# Designing a nanobody against a Hymenobacter DUF3630 family protein

Target, a DUF3630 family protein from Hymenobacter: MQIDFIEPWAAVGGEQASIEEELRRELSSDNALYGINLRALGRRVDCDDVLFETLSENVNFRLALVHLTWSGMAELRLWPSTKLFANTEEFVTQMLMDAQGYNS

Starting nanobody, numbered sequentially along the chain: QVQLVETGGGLVQPGGSLRLSCAASGFTSSPQLSGWARQVPGKGLEWVSYITSGGGAYYQDSVKGRFTISRDNAKSTVYLQMNSLKPEDTAVYYCATYSITDYNVNVKLSWGQGTQVTVSS

A model of the two together, with the target as the first chain:
Amino acid sequence: MQIDFIEPWAAVGGEQASIEEELRRELSSDNALYGINLRALGRRVDCDDVLFETLSENVNFRLALVHLTWSGMAELRLWPSTKLFANTEEFVTQMLMDAQGYNS
Amino acid sequence: QVQLVETGGGLVQPGGSLRLSCAASGFTSSPQLSGWARQVPGKGLEWVSYITSGGGAYYQDSVKGRFTISRDNAKSTVYLQMNSLKPEDTAVYYCATYSITDYNVNVKLSWGQGTQVTVSS
Repeated sequence: MQIDFIEPWAAVGGEQASIEEELRRELSSDNALYGINLRALGRRVDCDDVLFETLSENVNFRLALVHLTWSGMAELRLWPSTKLFANTEEFVTQMLMDAQGYNS
Repeated sequence: QVQLVETGGGLVQPGGSLRLSCAASGFTSSPQLSGWARQVPGKGLEWVSYITSGGGAYYQDSVKGRFTISRDNAKSTVYLQMNSLKPEDTAVYYCATYSITDYNVNVKLSWGQGTQVTVSS
């Protein structure tokens, strides 16, 4: 999947593997994303929000926005916080809202 | 490929109106997320308004109530009706469209060449 991002969102580059490894460390077995194959696509340049695509076909979402804590360990309760998108149009809508707030 | 052509820009007095049009061609699939961005002199590019494939319309706070986005799918055209124009609305207005394929395989952003809008007394 390729998405043409606009600021503050940007495509992940050489950091993709480290971002995906950090997500695996932060997810506990109680997290809804636990055990789901995810690939990092984009990140915000102004915070630790990362967009992941699901590589699994047995889930009801295509993209997940995750606020990484960079703690290096499994998080408790509701962390890392997530927002799920059924399709890319829902994410592009969010990205356009973020762009309006960022450049205003 | 995808081509976007803007029309309707020009010089207008404060309080005046303009209607921008963006004719699109070269799309192989629908739906599309379409909209308008503007380049204000001395500032970065900012989104003004967009319309989703389902018809939901969204507006930057500074243009709410003055601007109306609409789409005619039969003509593959997106419109921006701009009323009560202010000097602060002076910018190059770009049409932009995200082409979104079935099952979200690719999301491609396409831009027009831009049309100048100048609001001056």

All structures and binding outcomes here were predicted by computation, not measured.

## Design 1: Y98→F and V107→E

In the binder's CDR3, Y98 hydrogen-bonded to the backbone of target D4 and rested against V92 and M95. Binder V107 paired its backbone with target Q2 and D4 and packed against I3 and T88.

The prediction was a steep fall in binding. No reliable complex emerged. Losing the tyrosine hydroxyl or placing a charge beside target I3 could each have been responsible, and the starting nanobody remained the incumbent.

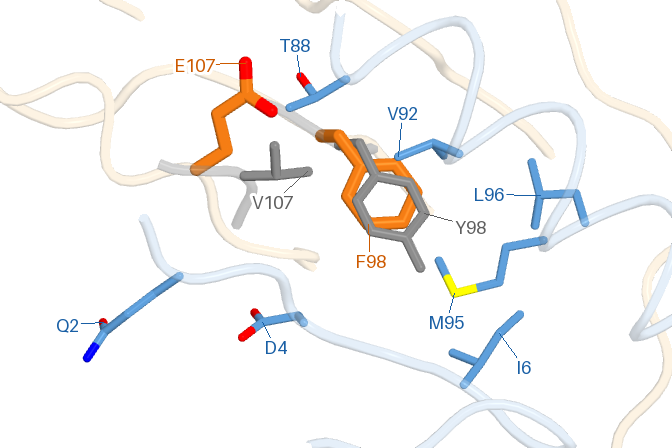
Y98→F and V107→E overlaid on the earlier pose near target D4, T88 and V92, with old side chains gray, new ones orange and target residues blue. These views use one predicted model apiece and draw its polar contacts as dashes; some don't hold up in repeat predictions, and the text doesn't count them.

## Design 2: L33→P and Y50→R

Binder L33, in CDR1, touched target V92 and L96, while Y50, in CDR2, lay against target T93 and L96.

Compared with the incumbent, the pair was predicted to reduce affinity sharply. The binder could not be placed with confidence. Proline constrains the backbone and arginine is charged, so either may have suited this largely nonpolar helical face poorly.

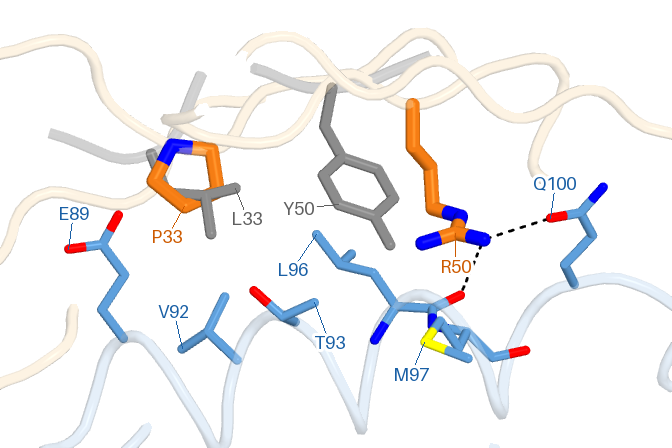
L33→P and Y50→R near target V92, T93 and L96.

## Design 3: Y50→Q, S53→D and I100→P

Binder Y50 covered target T93 and L96. Binder S53 hydrogen-bonded to target E89, which I100 in CDR3 also touched.

Built from the incumbent, this variant was modelled as much the weaker binder, with no dependable pose. Aspartate could have repelled target E89, although the lost aromatic ring and the added proline were also plausible causes.

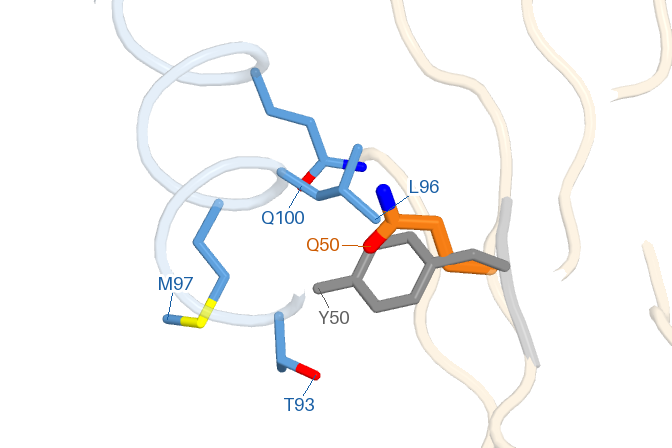
Y50→Q overlaid on the earlier pose near target T93 and L96.

## Design 4: Q32→L and K108→R

Binder Q32, in CDR1, had no consistent contact with the target. K108, in CDR3, formed a salt bridge with target D4.

Checked in silico, the pair looked like an upgrade. Binder L32 now packed against target E89, and R108 retained the salt bridge while adding a hydrogen bond to target Q2. Arginine's broad guanidinium group can serve neighboring partners, though leucine's packing may have mattered as much. Both mutations were carried forward in the new incumbent.

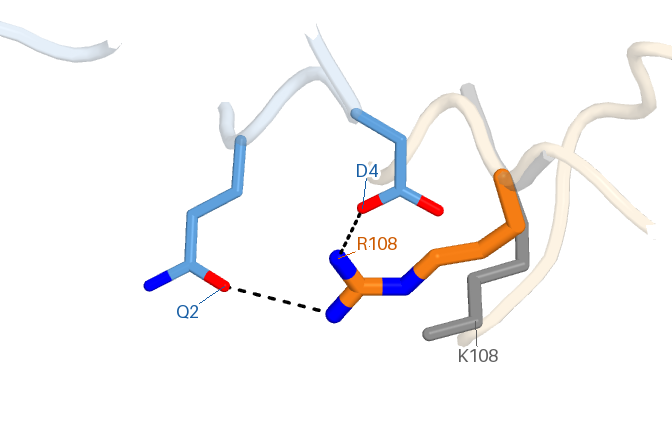
K108→R beside target Q2 and D4.

## Design 5: Y58→F, Y59→H and L109→F

In CDR2, binder Y58 rested on target T93 and Y59 grazed target Q100. In CDR3, the backbone of L109 hydrogen-bonded to target D4.

The modelled variant looked like a far worse binder than the incumbent, and its pose shifted. Binder F58 met target N103, H59 made no lasting contact, and F109 added packing against target D4 and I6. Despite other new contacts, binder W47 left target I6 and L96, and S53 lost its backbone bond to target E89. The added bulk at 109 may have displaced a better overall fit.

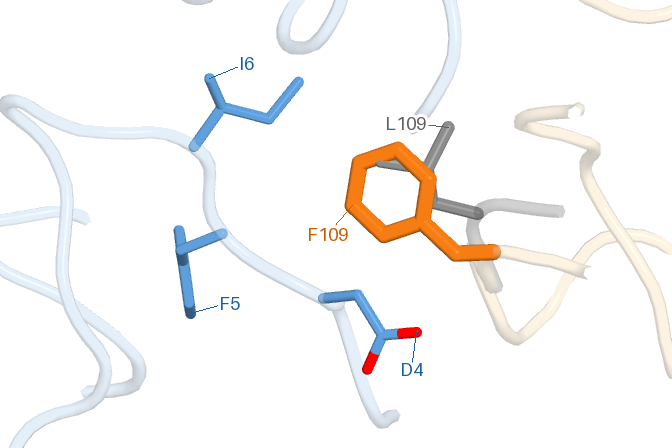
L109→F beside target D4, F5 and I6.

## Design 6: S53→H, I100→T and N106→S

Binder S53 bonded to target E89 through both backbone and side chain, and I100 by now only brushed target T88. Binder N106 packed against target Q2 and hydrogen-bonded to its backbone.

Here the computed verdict was weaker binding. Binder H53 kept only the backbone bond, T100 still skimmed target T88, and S106 scarcely reached target Q2. New backbone pairing between binder V105 and target Q2 apparently did not repay the lost side-chain interactions.

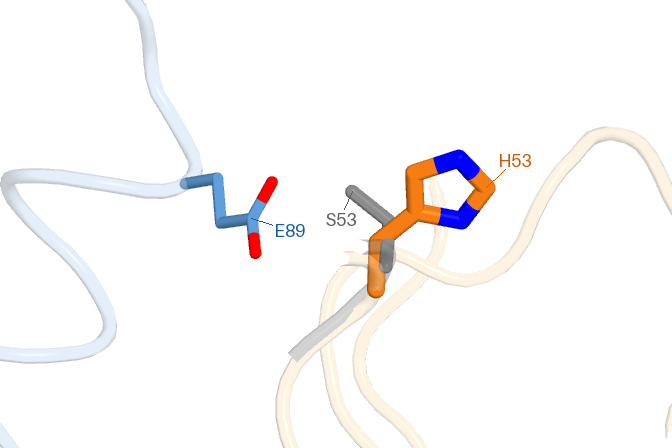
S53→H beside target E89.

## Design 7: Y98→R, I100→V and R108→H

Binder Y98 linked the backbone of target D4 to V92 and M95, I100 grazed target T88, and R108 engaged target Q2 and D4.

Relative to the incumbent, these mutations were predicted to lower affinity greatly. No credible pose was found. Arginine at 98 would bring charge to a hydrophobic patch, while the shorter, mostly neutral histidine would probably give up the salt bridge.

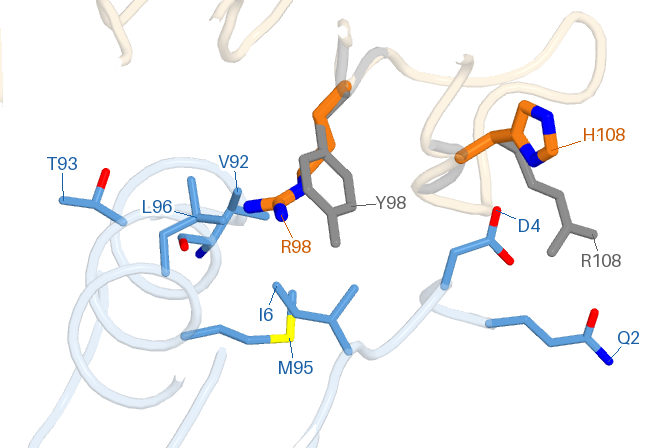
Y98→R and R108→H overlaid on the earlier pose near target Q2, D4, V92 and M95.

## Design 8: L32→V, R108→F and L109→V

Binder L32 leaned on target E89, R108 bonded to target Q2 and D4, and the L109 backbone also held D4.

Derived from the incumbent, this variant was predicted to bind far more weakly, and its placement was uncertain. Phenylalanine cannot reproduce arginine's polar bonds, but the shorter, branched valines may also have contributed.

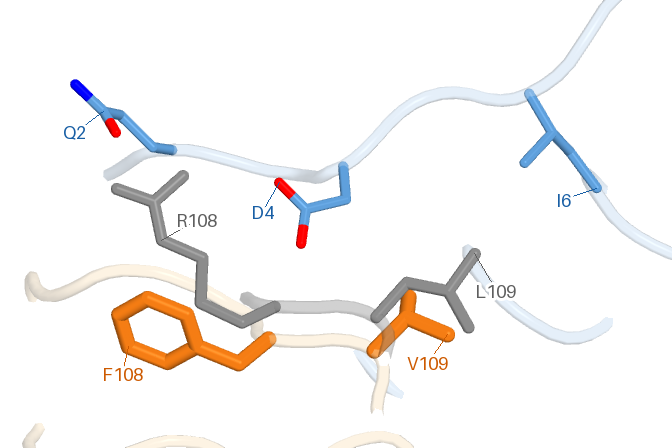
R108→F and L109→V near target Q2, D4 and I6.

## Design 9: S99→T and I100→E

In CDR3, binder S99 had no steady partner on the target, and I100 made only glancing contact with target T88.

In silico, the pair looked like an improvement. Binder T99 still made no steady contact, but E100 packed against target T88 and hydrogen-bonded to it. Nearby, the binder's L33 backbone gained a bond to target E89, and V105 paired with the target Q2 backbone as N106 lost its bond there. Glutamate's reach and ability to accept hydrogen bonds offered a likely explanation, although it was not tested alone. This design became the incumbent.

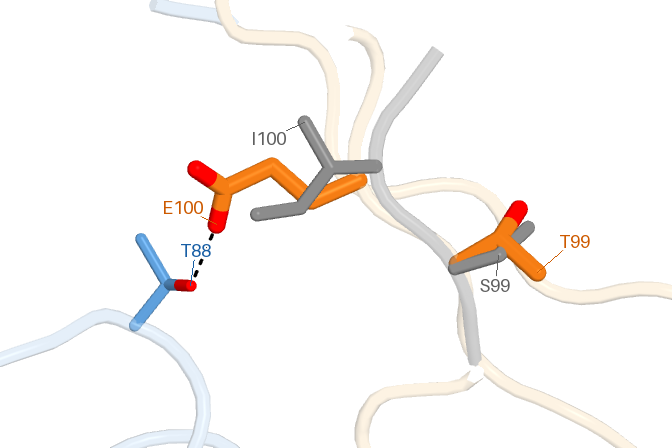
S99→T and I100→E with target T88.

## Design 10: L33→K and Y98→I

Binder L33 bonded through its backbone to target E89 and covered V92 and L96. Binder Y98 bonded to the target D4 backbone and packed against D4, V92 and M95.

The computed variant looked much worse than the incumbent and lacked a trustworthy pose. Lysine's charge probably fitted the nonpolar patch badly, and isoleucine offered neither tyrosine's ring nor its hydroxyl.

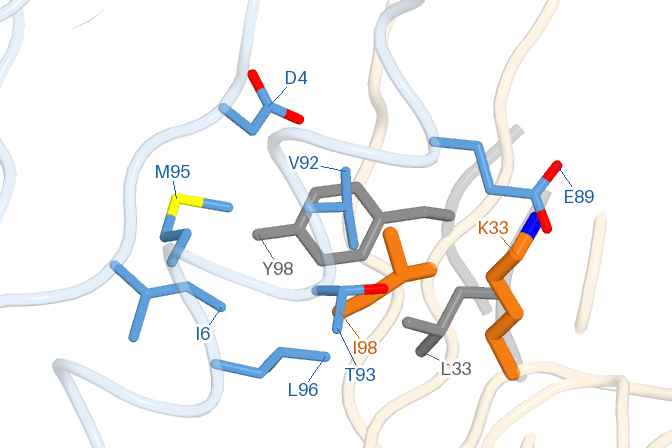
L33→K and Y98→I overlaid near target D4, V92, M95 and L96.

## Design 11: G56→T, T101→D and V105→G

Binder G56 in CDR2 and T101 in CDR3 had no persistent target contacts. Binder V105 packed against target M1 and paired backbones with Q2.

The prediction this time was stronger binding. Binder T56 and D101 formed no stable contacts, and G105 only brushed target M1, Q2 and R62. However, binder L33 gained packing against target T93, and N106 recovered its packing and hydrogen bond with target Q2. Glycine may have let the loop settle differently, but the mutated residues' own contacts did not explain the gain. All three mutations entered the new incumbent.

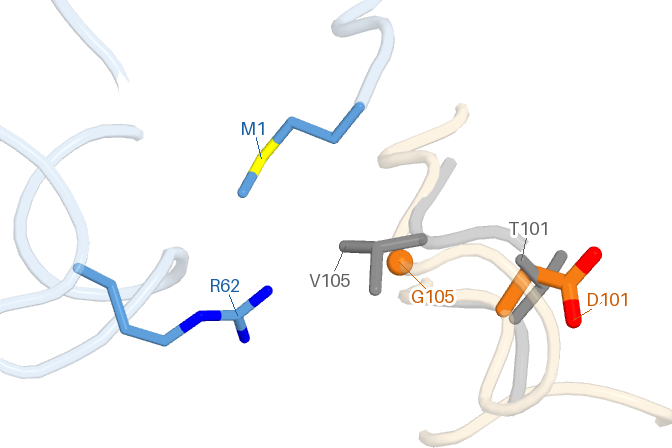
T101→D and V105→G with target M1 and R62.

## Design 12: Y58→K and R108→L

Binder Y58 lay against target T93, and R108 made its hydrogen bond to target Q2 and salt bridge to D4.

Against the incumbent, the pair was predicted to reduce affinity. Binder K58 had no steady contact and L108 hardly touched target D4. Binder L109 gained packing against that aspartate, but L33 lost target T93. Both the missing salt bridge and the thinner coverage of the helix probably counted.

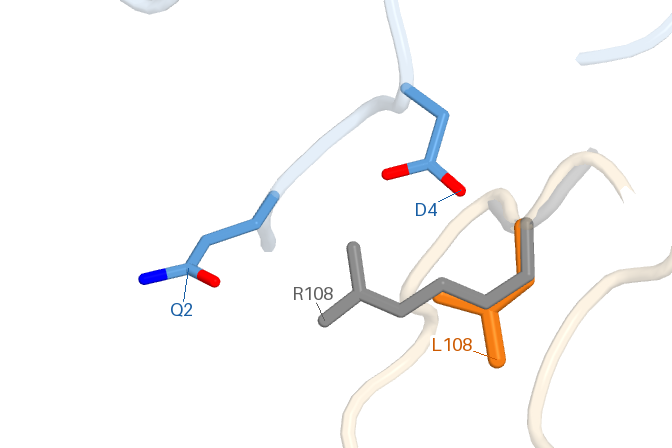
R108→L beside target Q2 and D4.

## Design 13: L33→D and Y58→H

Binder L33 spanned target V92, T93 and L96, with its backbone bonded to E89. Binder Y58 also touched target T93.

Made from the incumbent, this variant was by far the weaker binder in prediction, with no convincing complex. Aspartate seemed the likelier cause, since it would put negative charge against nonpolar residues and near target E89.

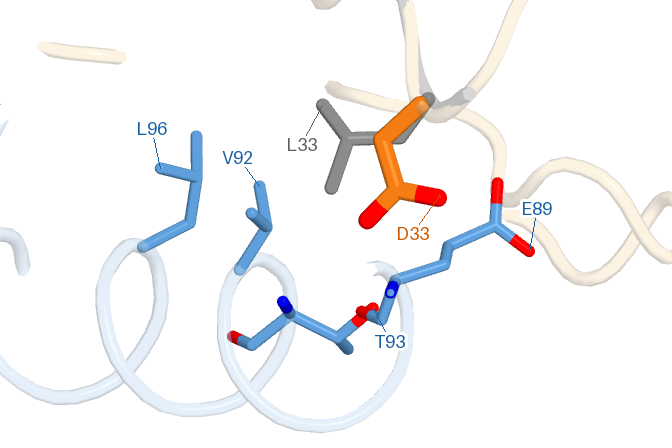
L33→D overlaid on the earlier pose near target E89, V92, T93 and L96.

## Design 14: S53→Q and N106→R

Binder S53 held target E89 by backbone and side chain. Binder N106 lay against target Q2 and bonded to its backbone.

Checked computationally, the pair looked like a downgrade. Binder R106 still packed against target Q2 and gained a salt bridge to D4, but lost the hydrogen bond. Binder Q53 kept only its backbone bond to target E89, and L33 lost its own. The new salt bridge apparently could not replace these precisely placed bonds.

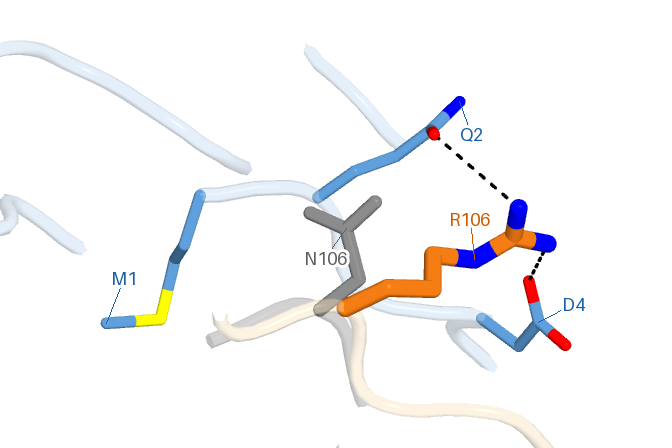
N106→R beside target M1, Q2 and D4.

## Design 15: V107→D and R108→N

Binder V107 paired backbones with target Q2 and D4 while packing against I3 and T88. Its neighbor R108 bonded to target Q2 and D4.

The modelled variant looked far poorer than the incumbent, and no pose was well supported. The mutations removed a hydrophobic side chain and a positive charge while adding an acid near target D4, any of which could have disrupted the pairing.

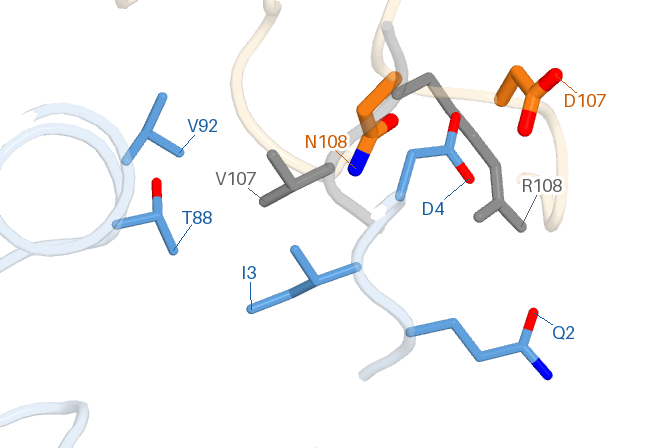
V107→D and R108→N overlaid on the earlier pose near target Q2, I3, D4 and T88.

## Design 16: T52→Q, V107→T and L109→R

Binder T52, in CDR2, lightly touched target E89 and T93. Binder V107 sat against target I3 and T88 with its backbone paired to Q2 and D4, and the L109 backbone bonded to target D4.

The computed result was a large drop in binding, without a reliable pose. Threonine resembles valine in shape, so polarity at 107 may have been costly, although the two larger replacements could also have interfered.

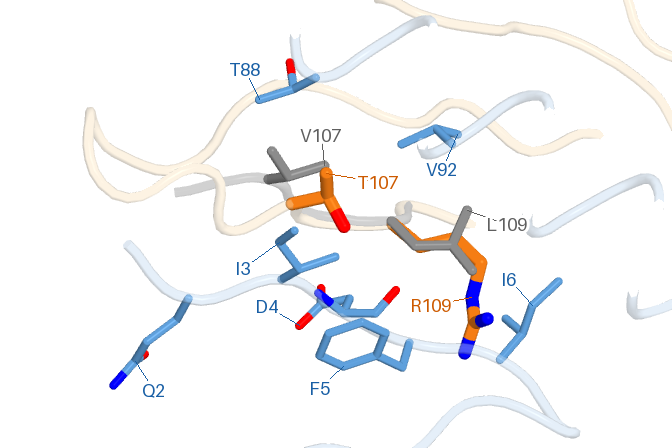
V107→T and L109→R overlaid on the earlier pose near target I3, D4, I6 and T88.

## Design 17: Y50→I and L109→K

Binder Y50 packed against target L96, and L109 hydrogen-bonded through its backbone to target D4.

Compared with the incumbent, the pair was predicted to weaken binding. Both contacts survived, and binder Y58 gained target M97. However, binder Y98 lost its hydrogen bond and packing with target D4, suggesting that the mutations did their harm by unsettling another residue.

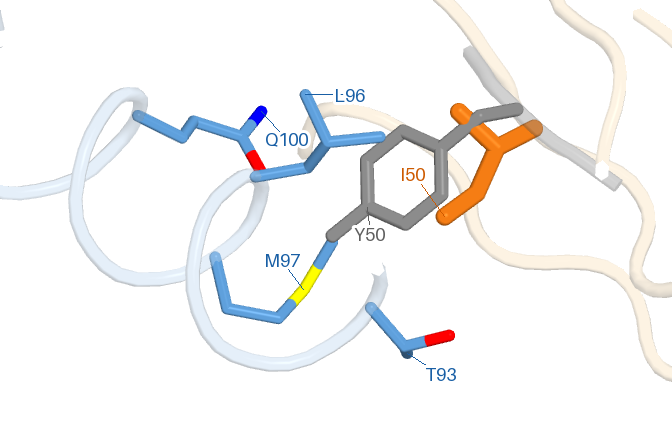
Y50→I near target T93, L96 and M97.

## Design 18: L33→N, Y98→L and R108→D

Binder L33 engaged target E89, V92, T93 and L96. Binder Y98 bridged target D4 to V92, M95 and L96, and R108 bonded to target Q2 and D4.

Built from the incumbent, this variant was predicted to be a much weaker binder and could not be positioned confidently. Polarity at 33, the missing ring and hydroxyl at 98, and reversed charge facing target D4 could all have contributed.

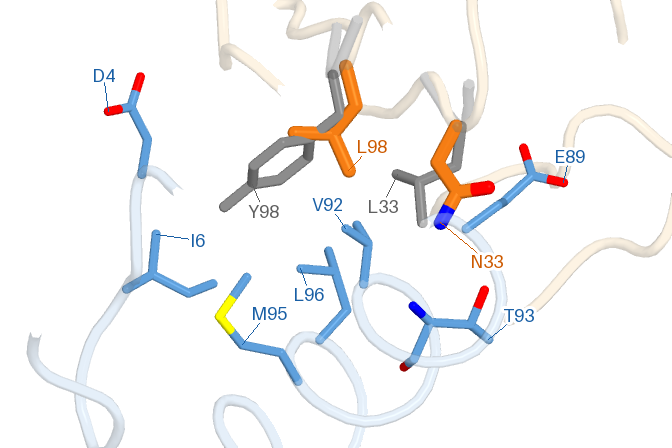
L33→N and Y98→L overlaid on the earlier pose near target D4, V92, M95 and L96.

## The final design

Design 11 was the best overall, carrying Q32→L, G56→T, S99→T, I100→E, T101→D, V105→G and K108→R. It was predicted to bind far better than the starting nanobody, with a confidently modelled interface in which binder E100 also formed a salt bridge with target R62.

Final sequence: QVQLVETGGGLVQPGGSLRLSCAASGFTSSPLLSGWARQVPGKGLEWVSYITSGGTAYYQDSVKGRFTISRDNAKSTVYLQMNSLKPEDTAVYYCATYTEDDYNGNVRLSWGQGTQVTVSS

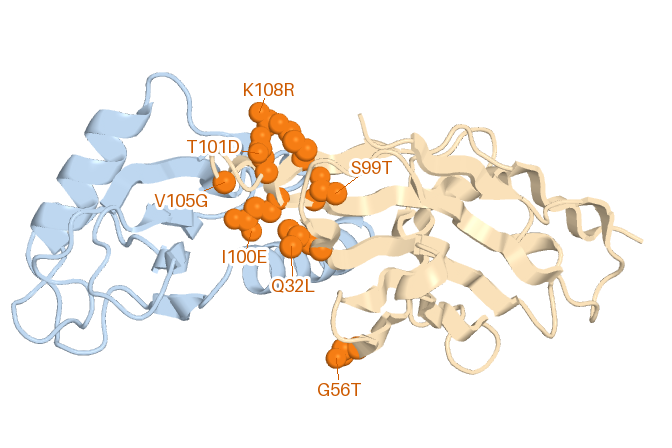
The final complex, with the target pale blue, the binder pale orange and side chains that differ from the start as orange spheres.

## What this target wants

Because mutations were always tested in groups, the preferences at individual positions are inferences.

On the target's helical face from V92 to L96, the predictions favored hydrophobic and aromatic coverage by binder L33, W47, Y50, Y58 and Y98. Tyrosine suited position 98 because it could both pack there and bond to the target D4 backbone. Along target Q2 to D4, they favored backbone bonding by binder residues 107 and 109, with nonpolar valine at 107, leucine at 109, asparagine at 106 and positive arginine at 108. Near target E89 they favored a small hydrogen-bond donor, serine, at 53 and leucine at 32. Glutamate at 100 complemented target T88 and R62.

The predictions argued against polar or charged side chains at binder positions 33 and 107, replacing Y98 or Y50, enlarging S53, and removing the positive charge at 108. Every improved design had changed peripheral residues while preserving the hydrophobic center and that charge.